The target is the potassium binding protein Kbp, or possibly one domain of it, and the binder is a nanobody. All structures and outcomes described here come from prediction, and none has been measured in the laboratory.

Target sequence: MGFWDFLHGSGKKLETETPDAAPTPAVLKKEVSDLGLDTTGLEIKVEGDKVKLEGQAVSPEVKEKVILAVGNVQGVASVEAEDEPNAPAPRFHTVKKGETLSHIAKAELGHANRYMDIFEANRPMLSQPDEIYPGQVLRIPQAA

Starting nanobody: EVQLVESGGGLVQAGGSLRLSCVASGITVSDENLAWYRQPPGNERDWVATINDLGTYYADSVKGRFTVSRDNAKNTLYLQMNSLEPEDTATYYCWDHFREIWGQGTLVTVSS

The predicted pose of the binder on its target:
């Protein structure tokens, strides 16, 4: 079982039953589907501010993107999911105040000009290379 | 000081083509991650295309129709726009991601 922490008070605002709760499984599934991510084989469950993804995604890449799509939602403090047996562990980076994708790429990939690799690894959750925020958790692609 | 100056905008009929230029000064285009953005009337800026030493990258809405390139001798970034649609009407901006610097923009209007 993999377990990832997210910043509860930041992220995309979705409809919730109470201000401090995570959105319902139906709202979260709709968000993931609206992004164009394939949720085949996945079931979303919610307990308070925790999200549990059950089952197996169509690929490890899709699972990682679904984890981030639900985790970067306001009211979500953690995401738990089954491990992918034939894939490396996910590599995530939490955006710090003042960081751009170029700063992250220099720190994580050794070259500022690889910021487009990070952008592509986070599509479709990112639609603009210049729009990231402090506390957002991003997927870092594997080195070359 | 770093400046990015766009040009080549204008009025074009749907299905037509246009080439935009962005002349850089104070930086070298071959060493930078430069991008084209566009702002449709009454909307936010949208990413269009990026070029760096690793390759070229395109928004889904322009892929196959637009080509980004650069001429290092002229220190200029280009955007070749083909098969233009009315939805491509926008002010087009050149952007330096690392320095977070924008050009002043050039208006493209695509008539039906």
């Amino acid at each position: 079982m993999g377990f990832w922490d997210f910043l509860h008070g930041s992220g995309k605002k979705l409809e919730t039953e109470t201000p401090d709760a995570a959105p319902t499984p139906a709202v979260l599934k709709k968000e993931v589907s609206d992004l164009g991510l394939d949720t085949t084989g996945l079931e979303i469950k919610v307990e308070g501010d925790k999200v549990k993804l059950e089952g197996q995604a169509v690929s490890p890449e899709v699972k990682e993107k679904v984890i981030l799509a639900v985790g970067n939602v306001q009211g979500v403090a953690s995401v738990e999911a089954e491990d992918e047996p034939n894939a490396p562990a996910p590599r995530f980076h939490t955006v710090k105040k003042g960081e751009t994708l170029s700063h992250i790429a220099k720190a994580e990939l050794g070259h500022a000009n690889r910021y487009m690799d990070i952008f592509e690894a986070n599509r479709p959750m990112l639609s603009q290379p210049d729009e990231i925020y402090p506390g957002q958790v991003l997927r870092i692609p594997q080195a070359a | 000081e770093v400046q990015l100056v766009e040009s080549g905008g204008g009025l074009v009929q749907a299905g037509g083509s246009l080439r935009l230029s962005c002349v850089a000064s104070g930086i070298t285009v071959s060493d930078e991650n430069l991008a084209w953005y566009r702002q449709p009337p009454g909307n936010e800026r949208d990413w269009v295309a990026t070029i760096n030493d690793l390759g070229t990258y395109y928004a889904d809405s322009v892929k196959g129709r637009f080509t980004v390139s650069r001429d290092n001798a002229k220190n200029t970034l280009y955007l070749q726009m083909n098969s233009l649609e009315p939805e491509d009407t926008a002010t087009y901006y050149c952007w330096d991601h690392f320095r977070e610097i924008w050009g002043q923009g050039t208006l493209v209007t695509v008539s039906s």

The site combines helical residues of Kbp, including Ser102, Tyr115, Met116, Phe119 and Glu120, with loop residues from His111 to Arg114, at Arg123, and from Ser127 to Glu131. It offers hydrophobic surface among polar and charged groups, and the nanobody meets it with both its framework and its three binding loops, the CDRs. Edits are always in the binder, whose numbering is sequential rather than following an antibody scheme.

## Mutant 1: position 95

The edit p.Trp95Leu is expected to strengthen the complex relative to the starting design. In CDR3, Trp95 lies against the target's Asp130, whereas leucine makes no lasting contact. The binder's His97 also loses its packing against target Ser102, though it keeps a hydrogen bond there. Lost contacts do not explain a gain, but a smaller side chain may ease crowding beside the aspartate. The edit is carried forward.

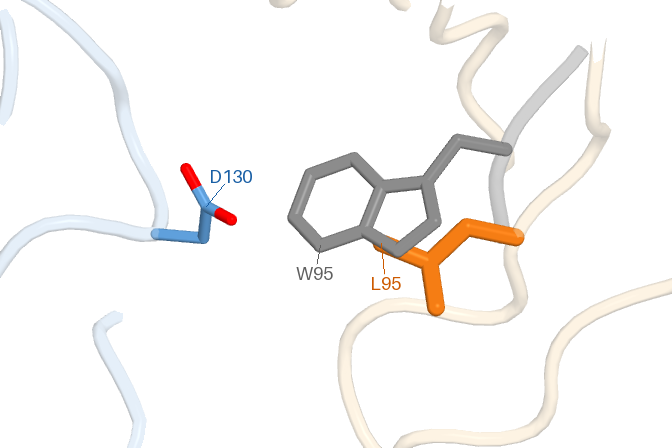
The edit p.Trp95Leu near Asp130, with the old side chain gray, the new one orange and target residues blue, as in all close-ups. Each close-up shows one of several predicted models, with close polar atoms joined by dashes; a bond that most other predictions lack is treated as absent in the text.

## Mutant 2: position 57

For the p.Tyr57His variant, the interface is predicted to bind worse than in the best design so far. Tyr57 in CDR2 rests on the target's Met116, and with histidine the binder cannot be placed reliably. A smaller, more polar ring is plausibly a poorer partner for methionine. Tyrosine stays.

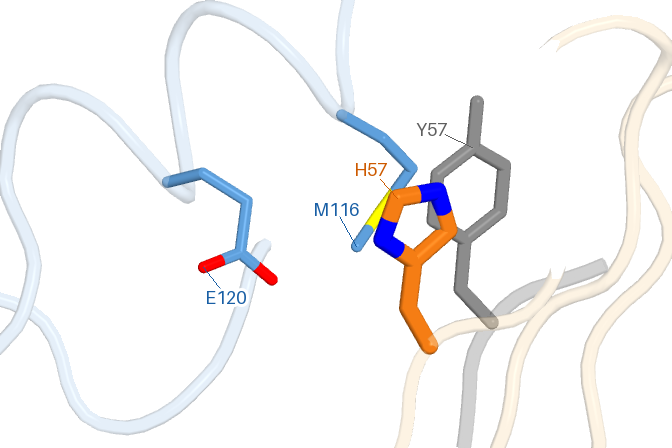
The edit p.Tyr57His beside target Met116 and Glu120.

## Mutant 3: position 54

The p.Leu54Ile variant brings no predicted gain or loss and is set aside. Leu54 in CDR2 leans on the target's Arg114, while isoleucine only grazes Asn113 and Arg114. Loosening this aliphatic contact seems to cost little.

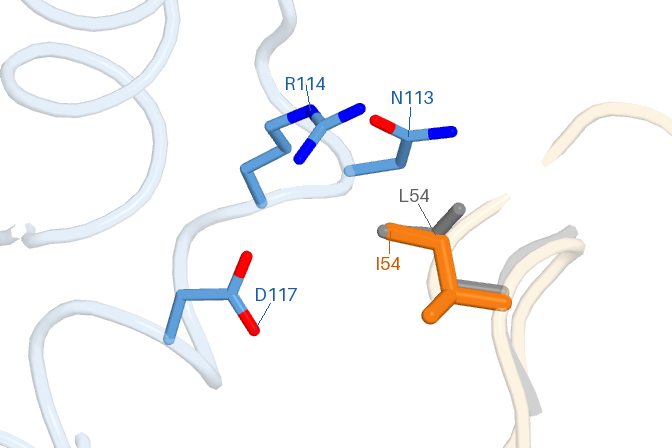
The edit p.Leu54Ile near target Asn113, Arg114 and Asp117.

## Mutant 4: position 50

In the binder, p.Thr50Val leaves modelled binding about as it is. Thr50 in CDR2 hydrogen-bonds to the target's Tyr115 and touches Met116. Valine, similar in shape but lacking the hydroxyl, makes nonpolar contact with both, and the binder's Trp47 gains contact with target Gln128. The added packing may offset the lost bond. Threonine is retained.

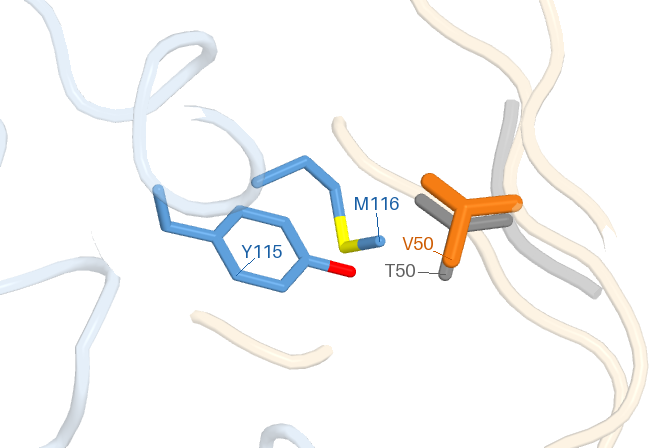
The edit p.Thr50Val beside target Tyr115 and Met116.

## Mutant 5: positions 33, 54 and 100

The bottom line on p.Asn33Ser + p.Leu54Gly + p.Glu100Lys is that predicted binding is essentially unaffected. In CDR1, Ser33 preserves the asparagine's hydrogen bond to the target's Ala112 backbone and its contact with Tyr115, and replaces packing against Asn113 with a backbone hydrogen bond. Gly54 gives up target Arg114. In CDR3, Lys100 still touches target Thr100 and adds a bond to the Gly98 backbone. Gains and losses may cancel, and none of the edits is adopted.

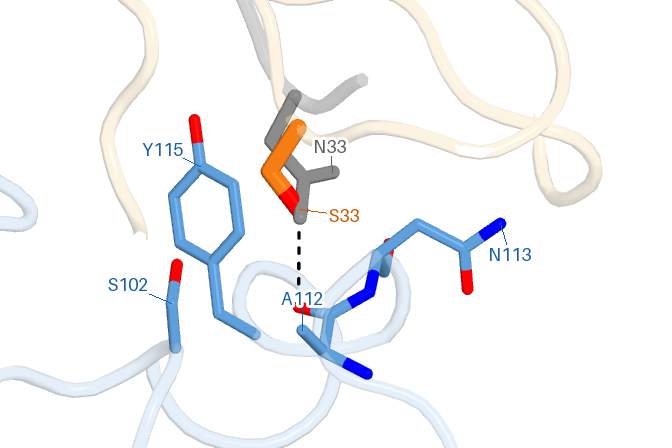
The edit p.Asn33Ser among target Ser102, Ala112, Asn113 and Tyr115.

## Mutant 6: positions 52, 97 and 98

The set p.Asn52His + p.His97Leu + p.Phe98Leu is expected to leave the complex much the same. In CDR2, His52 maintains the asparagine's hydrogen bond to the target's Asn113 backbone. In CDR3, Leu97 loses the bond to target Ser102 but touches Asp130 as well as Tyr115. Phe98 covers target Ser102, His103, Lys106 and Ala112, whereas Leu98 merely brushes Ser102 and Ala112. Broader contact at 97 may compensate for the retreat at 98. The set is not kept.

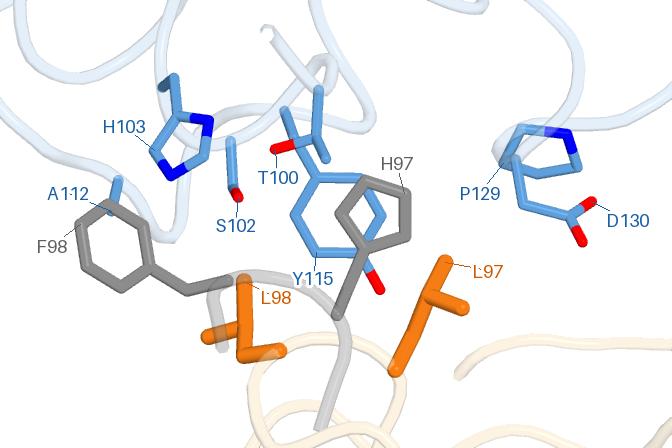
The edits p.His97Leu + p.Phe98Leu near target Ser102, Ala112, Tyr115 and Asp130.

## Mutant 7: position 53

For the p.Asp53Asn variant, the interface is predicted to bind no differently. Either side chain at this CDR2 position only skims the target's Asn113, although the binder's Leu54 now reaches that residue too. The charge is probably too peripheral to matter, and aspartate remains.

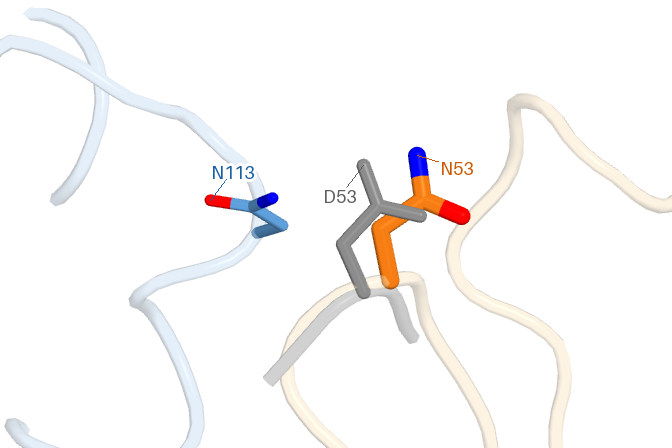
The edit p.Asp53Asn next to target Asn113.

## Mutant 8: positions 52, 97 and 98

The p.Asn52Leu + p.His97Tyr + p.Phe98Tyr variant is predicted to bind worse and is dropped. Without a dependable model of the complex, its new contacts are unknown. Leucine cannot make the side-chain hydrogen bond that Asn52 offers the target's Asn113 backbone, and the tyrosines put hydroxyls into the close-fitting region around target Ser102 and Tyr115. No single edit can be blamed.

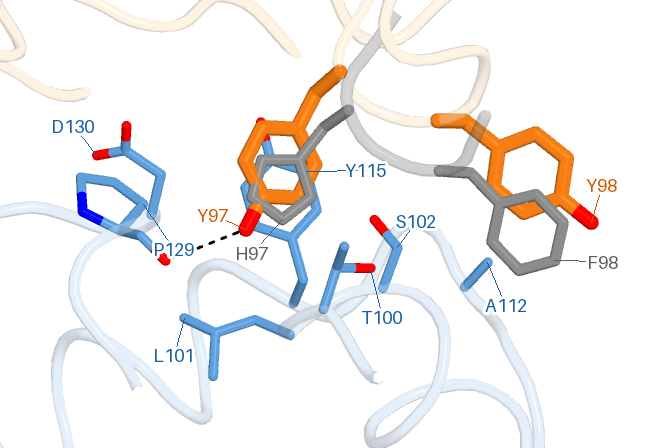
The edits p.His97Tyr + p.Phe98Tyr near target Ser102, Ala112, Tyr115 and Pro129.

## Mutant 9: positions 33, 97 and 100

Together, p.Asn33Trp + p.His97Leu + p.Glu100Tyr greatly weaken predicted binding, leaving the binder's placement uncertain. Leu97 is tolerated in mutant 6, so suspicion falls more on the other edits. Asn33 fits against the target's Ala112, Asn113 and Tyr115, where tryptophan may be too bulky, though Tyr100, replacing a contact with target Thr100, could contribute. All are discarded.

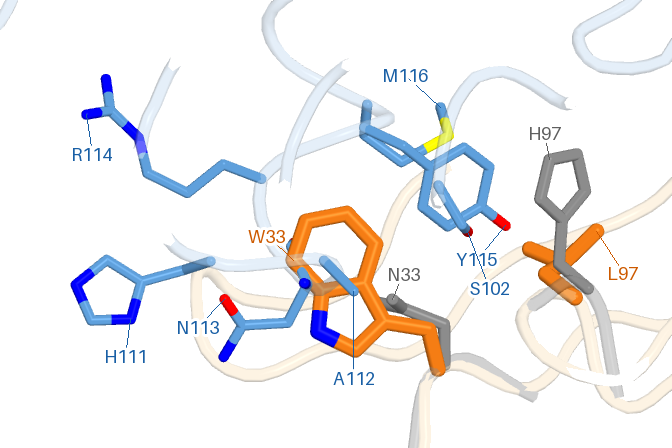
The edits p.Asn33Trp + p.His97Leu, laid onto the earlier design's pose, near target Ser102, Ala112, Asn113 and Tyr115.

## Mutant 10: positions 33, 57 and 97

The verdict on p.Asn33Ile + p.Tyr57Thr + p.His97Val is much poorer predicted binding, with no trustworthy arrangement of the complex. The edits remove the polar groups that bond to the target's Ala112 backbone and Ser102, along with the ring that covers Met116. Any of these losses could matter, and the best design so far stands.

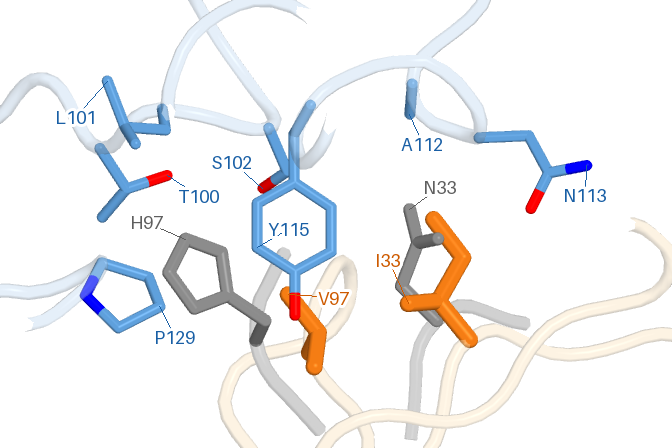
The edits p.Asn33Ile + p.His97Val near target Ser102, Ala112, Asn113 and Tyr115.

## Mutant 11: positions 53, 57 and 98

The combination p.Asp53Asn + p.Tyr57Glu + p.Phe98Thr is expected to weaken the complex severely, and it yields no reliable structure. Asn53 is neutral alone, which points toward the two lost aromatic rings. Glu57 would bring negative charge near the target's Met116 and Glu120, while Thr98 is probably too short to cover the patch from Ser102 to Ala112. The combination is rejected.

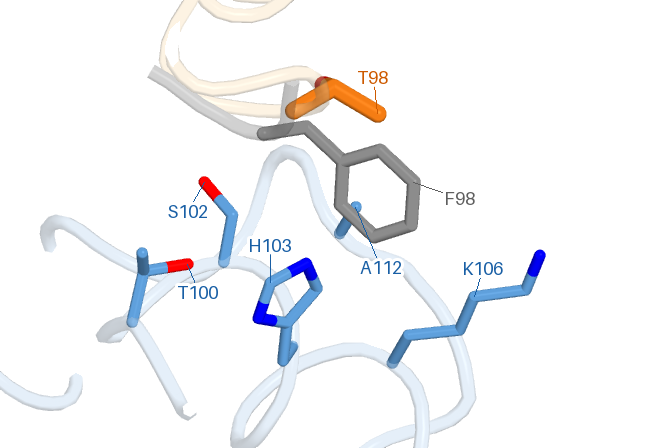
The edit p.Phe98Thr, laid onto the earlier design's pose, near target Ser102, His103, Lys106 and Ala112.

## Mutant 12: positions 52, 54 and 98

For the p.Asn52Leu + p.Leu54Arg + p.Phe98Trp variant, modelled binding is about the same. Leu52 trades the hydrogen bond to the target's Asn113 backbone for contact with Met116. Arg54 finds no steady partner, perhaps repelled by target Arg114, and Trp98 covers the same residues as phenylalanine. Nothing is carried forward, but the tolerance of Leu52 here suggests that the tyrosines matter more in mutant 8.

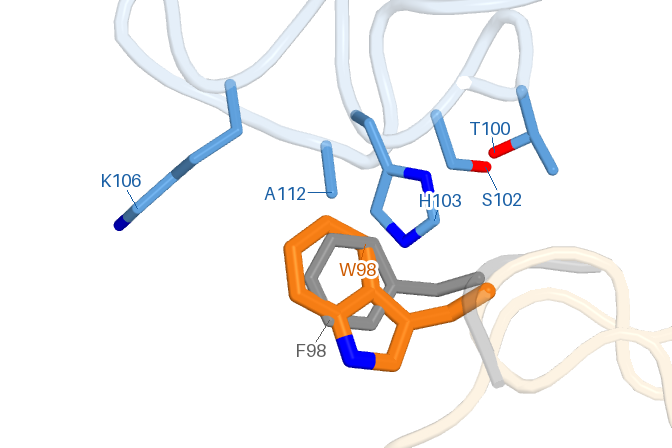
The edit p.Phe98Trp against target Ser102, His103, Lys106 and Ala112.

## Mutant 13: position 57

The p.Tyr57Val variant is predicted to bind far worse and is dropped. The binder, whose Tyr57 lay on the target's Met116, can no longer be positioned with confidence. Valine is hydrophobic, so that property alone is evidently not enough. Together with the histidine result, this suggests a need for tyrosine's reach and broad aromatic face.

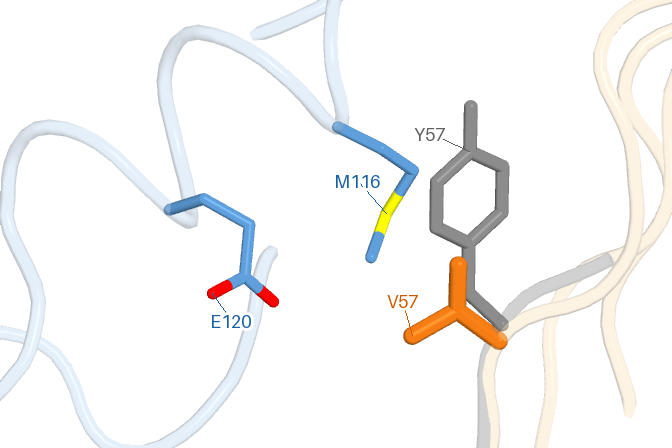
The edit p.Tyr57Val beside target Met116 and Glu120.

## Mutant 14: position 97

In the binder, p.His97Trp greatly strengthens predicted binding and is carried forward. Like histidine, tryptophan hydrogen-bonds to the target's Ser102 and lies against Tyr115, but its larger ring also reaches Pro129 and Asp130. Nearby, the binder's Asn33 replaces packing against target Asn113 with hydrogen bonds to Asn113 and Tyr115, and Phe98 gains contact with Asn113. The indole appears to fill more of the site without sacrificing a ring NH for hydrogen bonding.

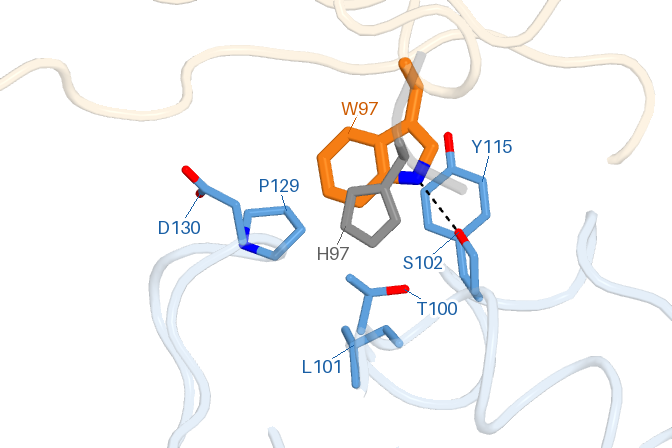
The edit p.His97Trp among target Ser102, Tyr115, Pro129 and Asp130.

## Mutant 15: positions 29, 97 and 99

The outcome for p.Val29Ile + p.Trp97Phe + p.Arg99Tyr is far poorer predicted binding than the best design so far, with no credible docked structure. Neither Val29 in CDR1 nor Arg99 in CDR3 has a stable target contact, so the loss of Trp97 is the likeliest cause: phenylalanine is smaller and cannot hydrogen-bond to target Ser102. The other edits could still disturb the loops. None is kept.

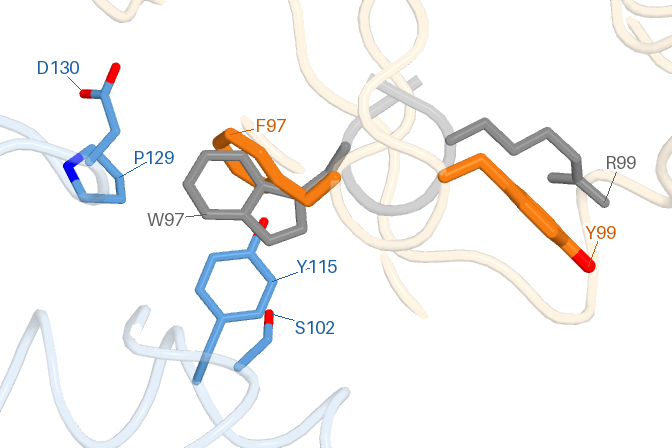
The edits p.Trp97Phe + p.Arg99Tyr near target Ser102, Tyr115, Pro129 and Asp130.

## Mutant 16: positions 33, 54 and 100

The set p.Asn33Ser + p.Leu54Tyr + p.Glu100Lys is expected to strengthen the complex, and all three edits are adopted. Ser33 keeps the hydrogen bond and packing with the target's Tyr115 but loses the bond to Asn113, whose backbone now bonds to the binder's Asn52. Tyr54 spans target Asn113 and Arg114, where leucine touched only Arg114. Neither glutamate nor lysine at 100 holds a target contact.

An aromatic face suits flat amide and guanidinium groups, and the otherwise identical set with Gly54 is neutral in mutant 5. That mutant lacks Trp97, however, so tyrosine's contribution is not isolated.

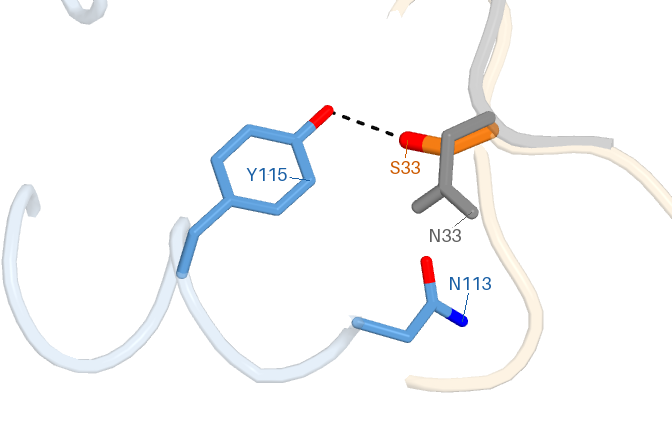
The edit p.Asn33Ser beside target Asn113 and Tyr115.

## Mutant 17: position 30

For the p.Ser30Glu variant, the interface is predicted to bind much as before. Neither side chain at this CDR1 position engages the target, so the added charge presumably faces solvent. Serine stays.

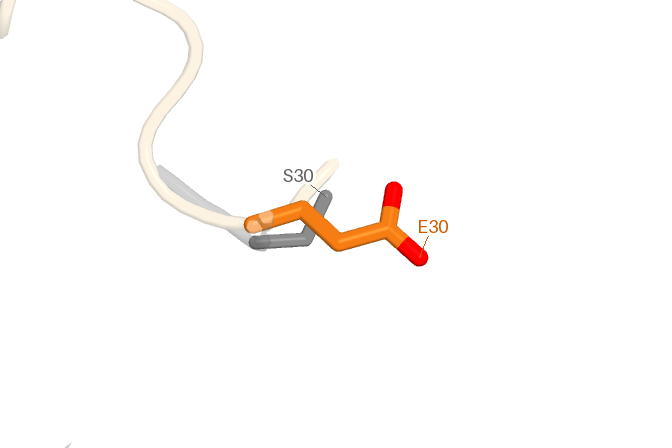
The edit p.Ser30Glu, with no target residue close enough to be drawn.

## What the target asks of a binder

The best design overall is mutant 16, carrying p.Asn33Ser + p.Leu54Tyr + p.Trp95Leu + p.His97Trp + p.Glu100Lys. It is predicted to bind far better than the start, with a confidently modelled interface.

Final nanobody: EVQLVESGGGLVQAGGSLRLSCVASGITVSDESLAWYRQPPGNERDWVATINDYGTYYADSVKGRFTVSRDNAKNTLYLQMNSLEPEDTATYYCLDWFRKIWGQGTLVTVSS

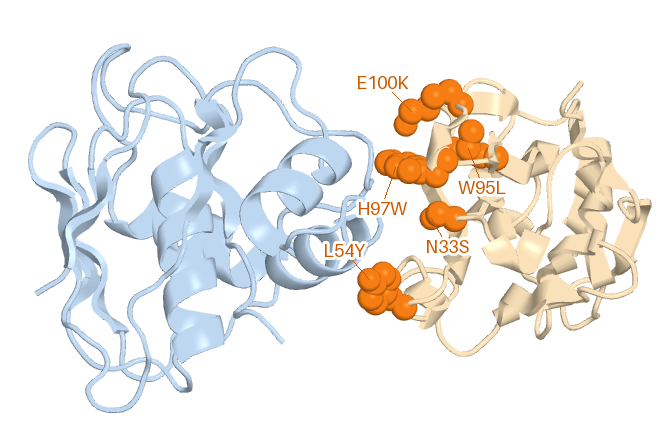
The whole final complex, with the target pale blue, the binder pale orange and side chains that differ from the start as orange spheres.

The predictions favor aromatic side chains at two binder positions above all. Trp97 bonds to the target's Ser102 while covering Tyr115, Pro129 and Asp130, and Tyr57 lies across Met116 and Glu120. Around these, they favor leucine over tryptophan at 95, a small polar residue at 33 facing target Tyr115, and possibly tyrosine at 54 over Asn113 and Arg114. Phenylalanine suits 98, where tryptophan and leucine are tolerated in combinations. Positions 30, 50, 52 and 53 accept the alternatives tried in at least one setting.

The framework contributes too, though these contacts are untested by edits. The binder's Trp47 lies against target Met116, Phe119 and Pro129, Tyr37 hydrogen-bonds to Asp130, and Asp60 forms a salt bridge with Arg123. Its Glu44 remains close to the like charge of target Glu131.

The predictions argue most clearly against shrinking Tyr57. On evidence from combined edits, they also discourage giving up Trp97, placing bulky hydrophobic residues at 33, or putting a small polar residue at 98.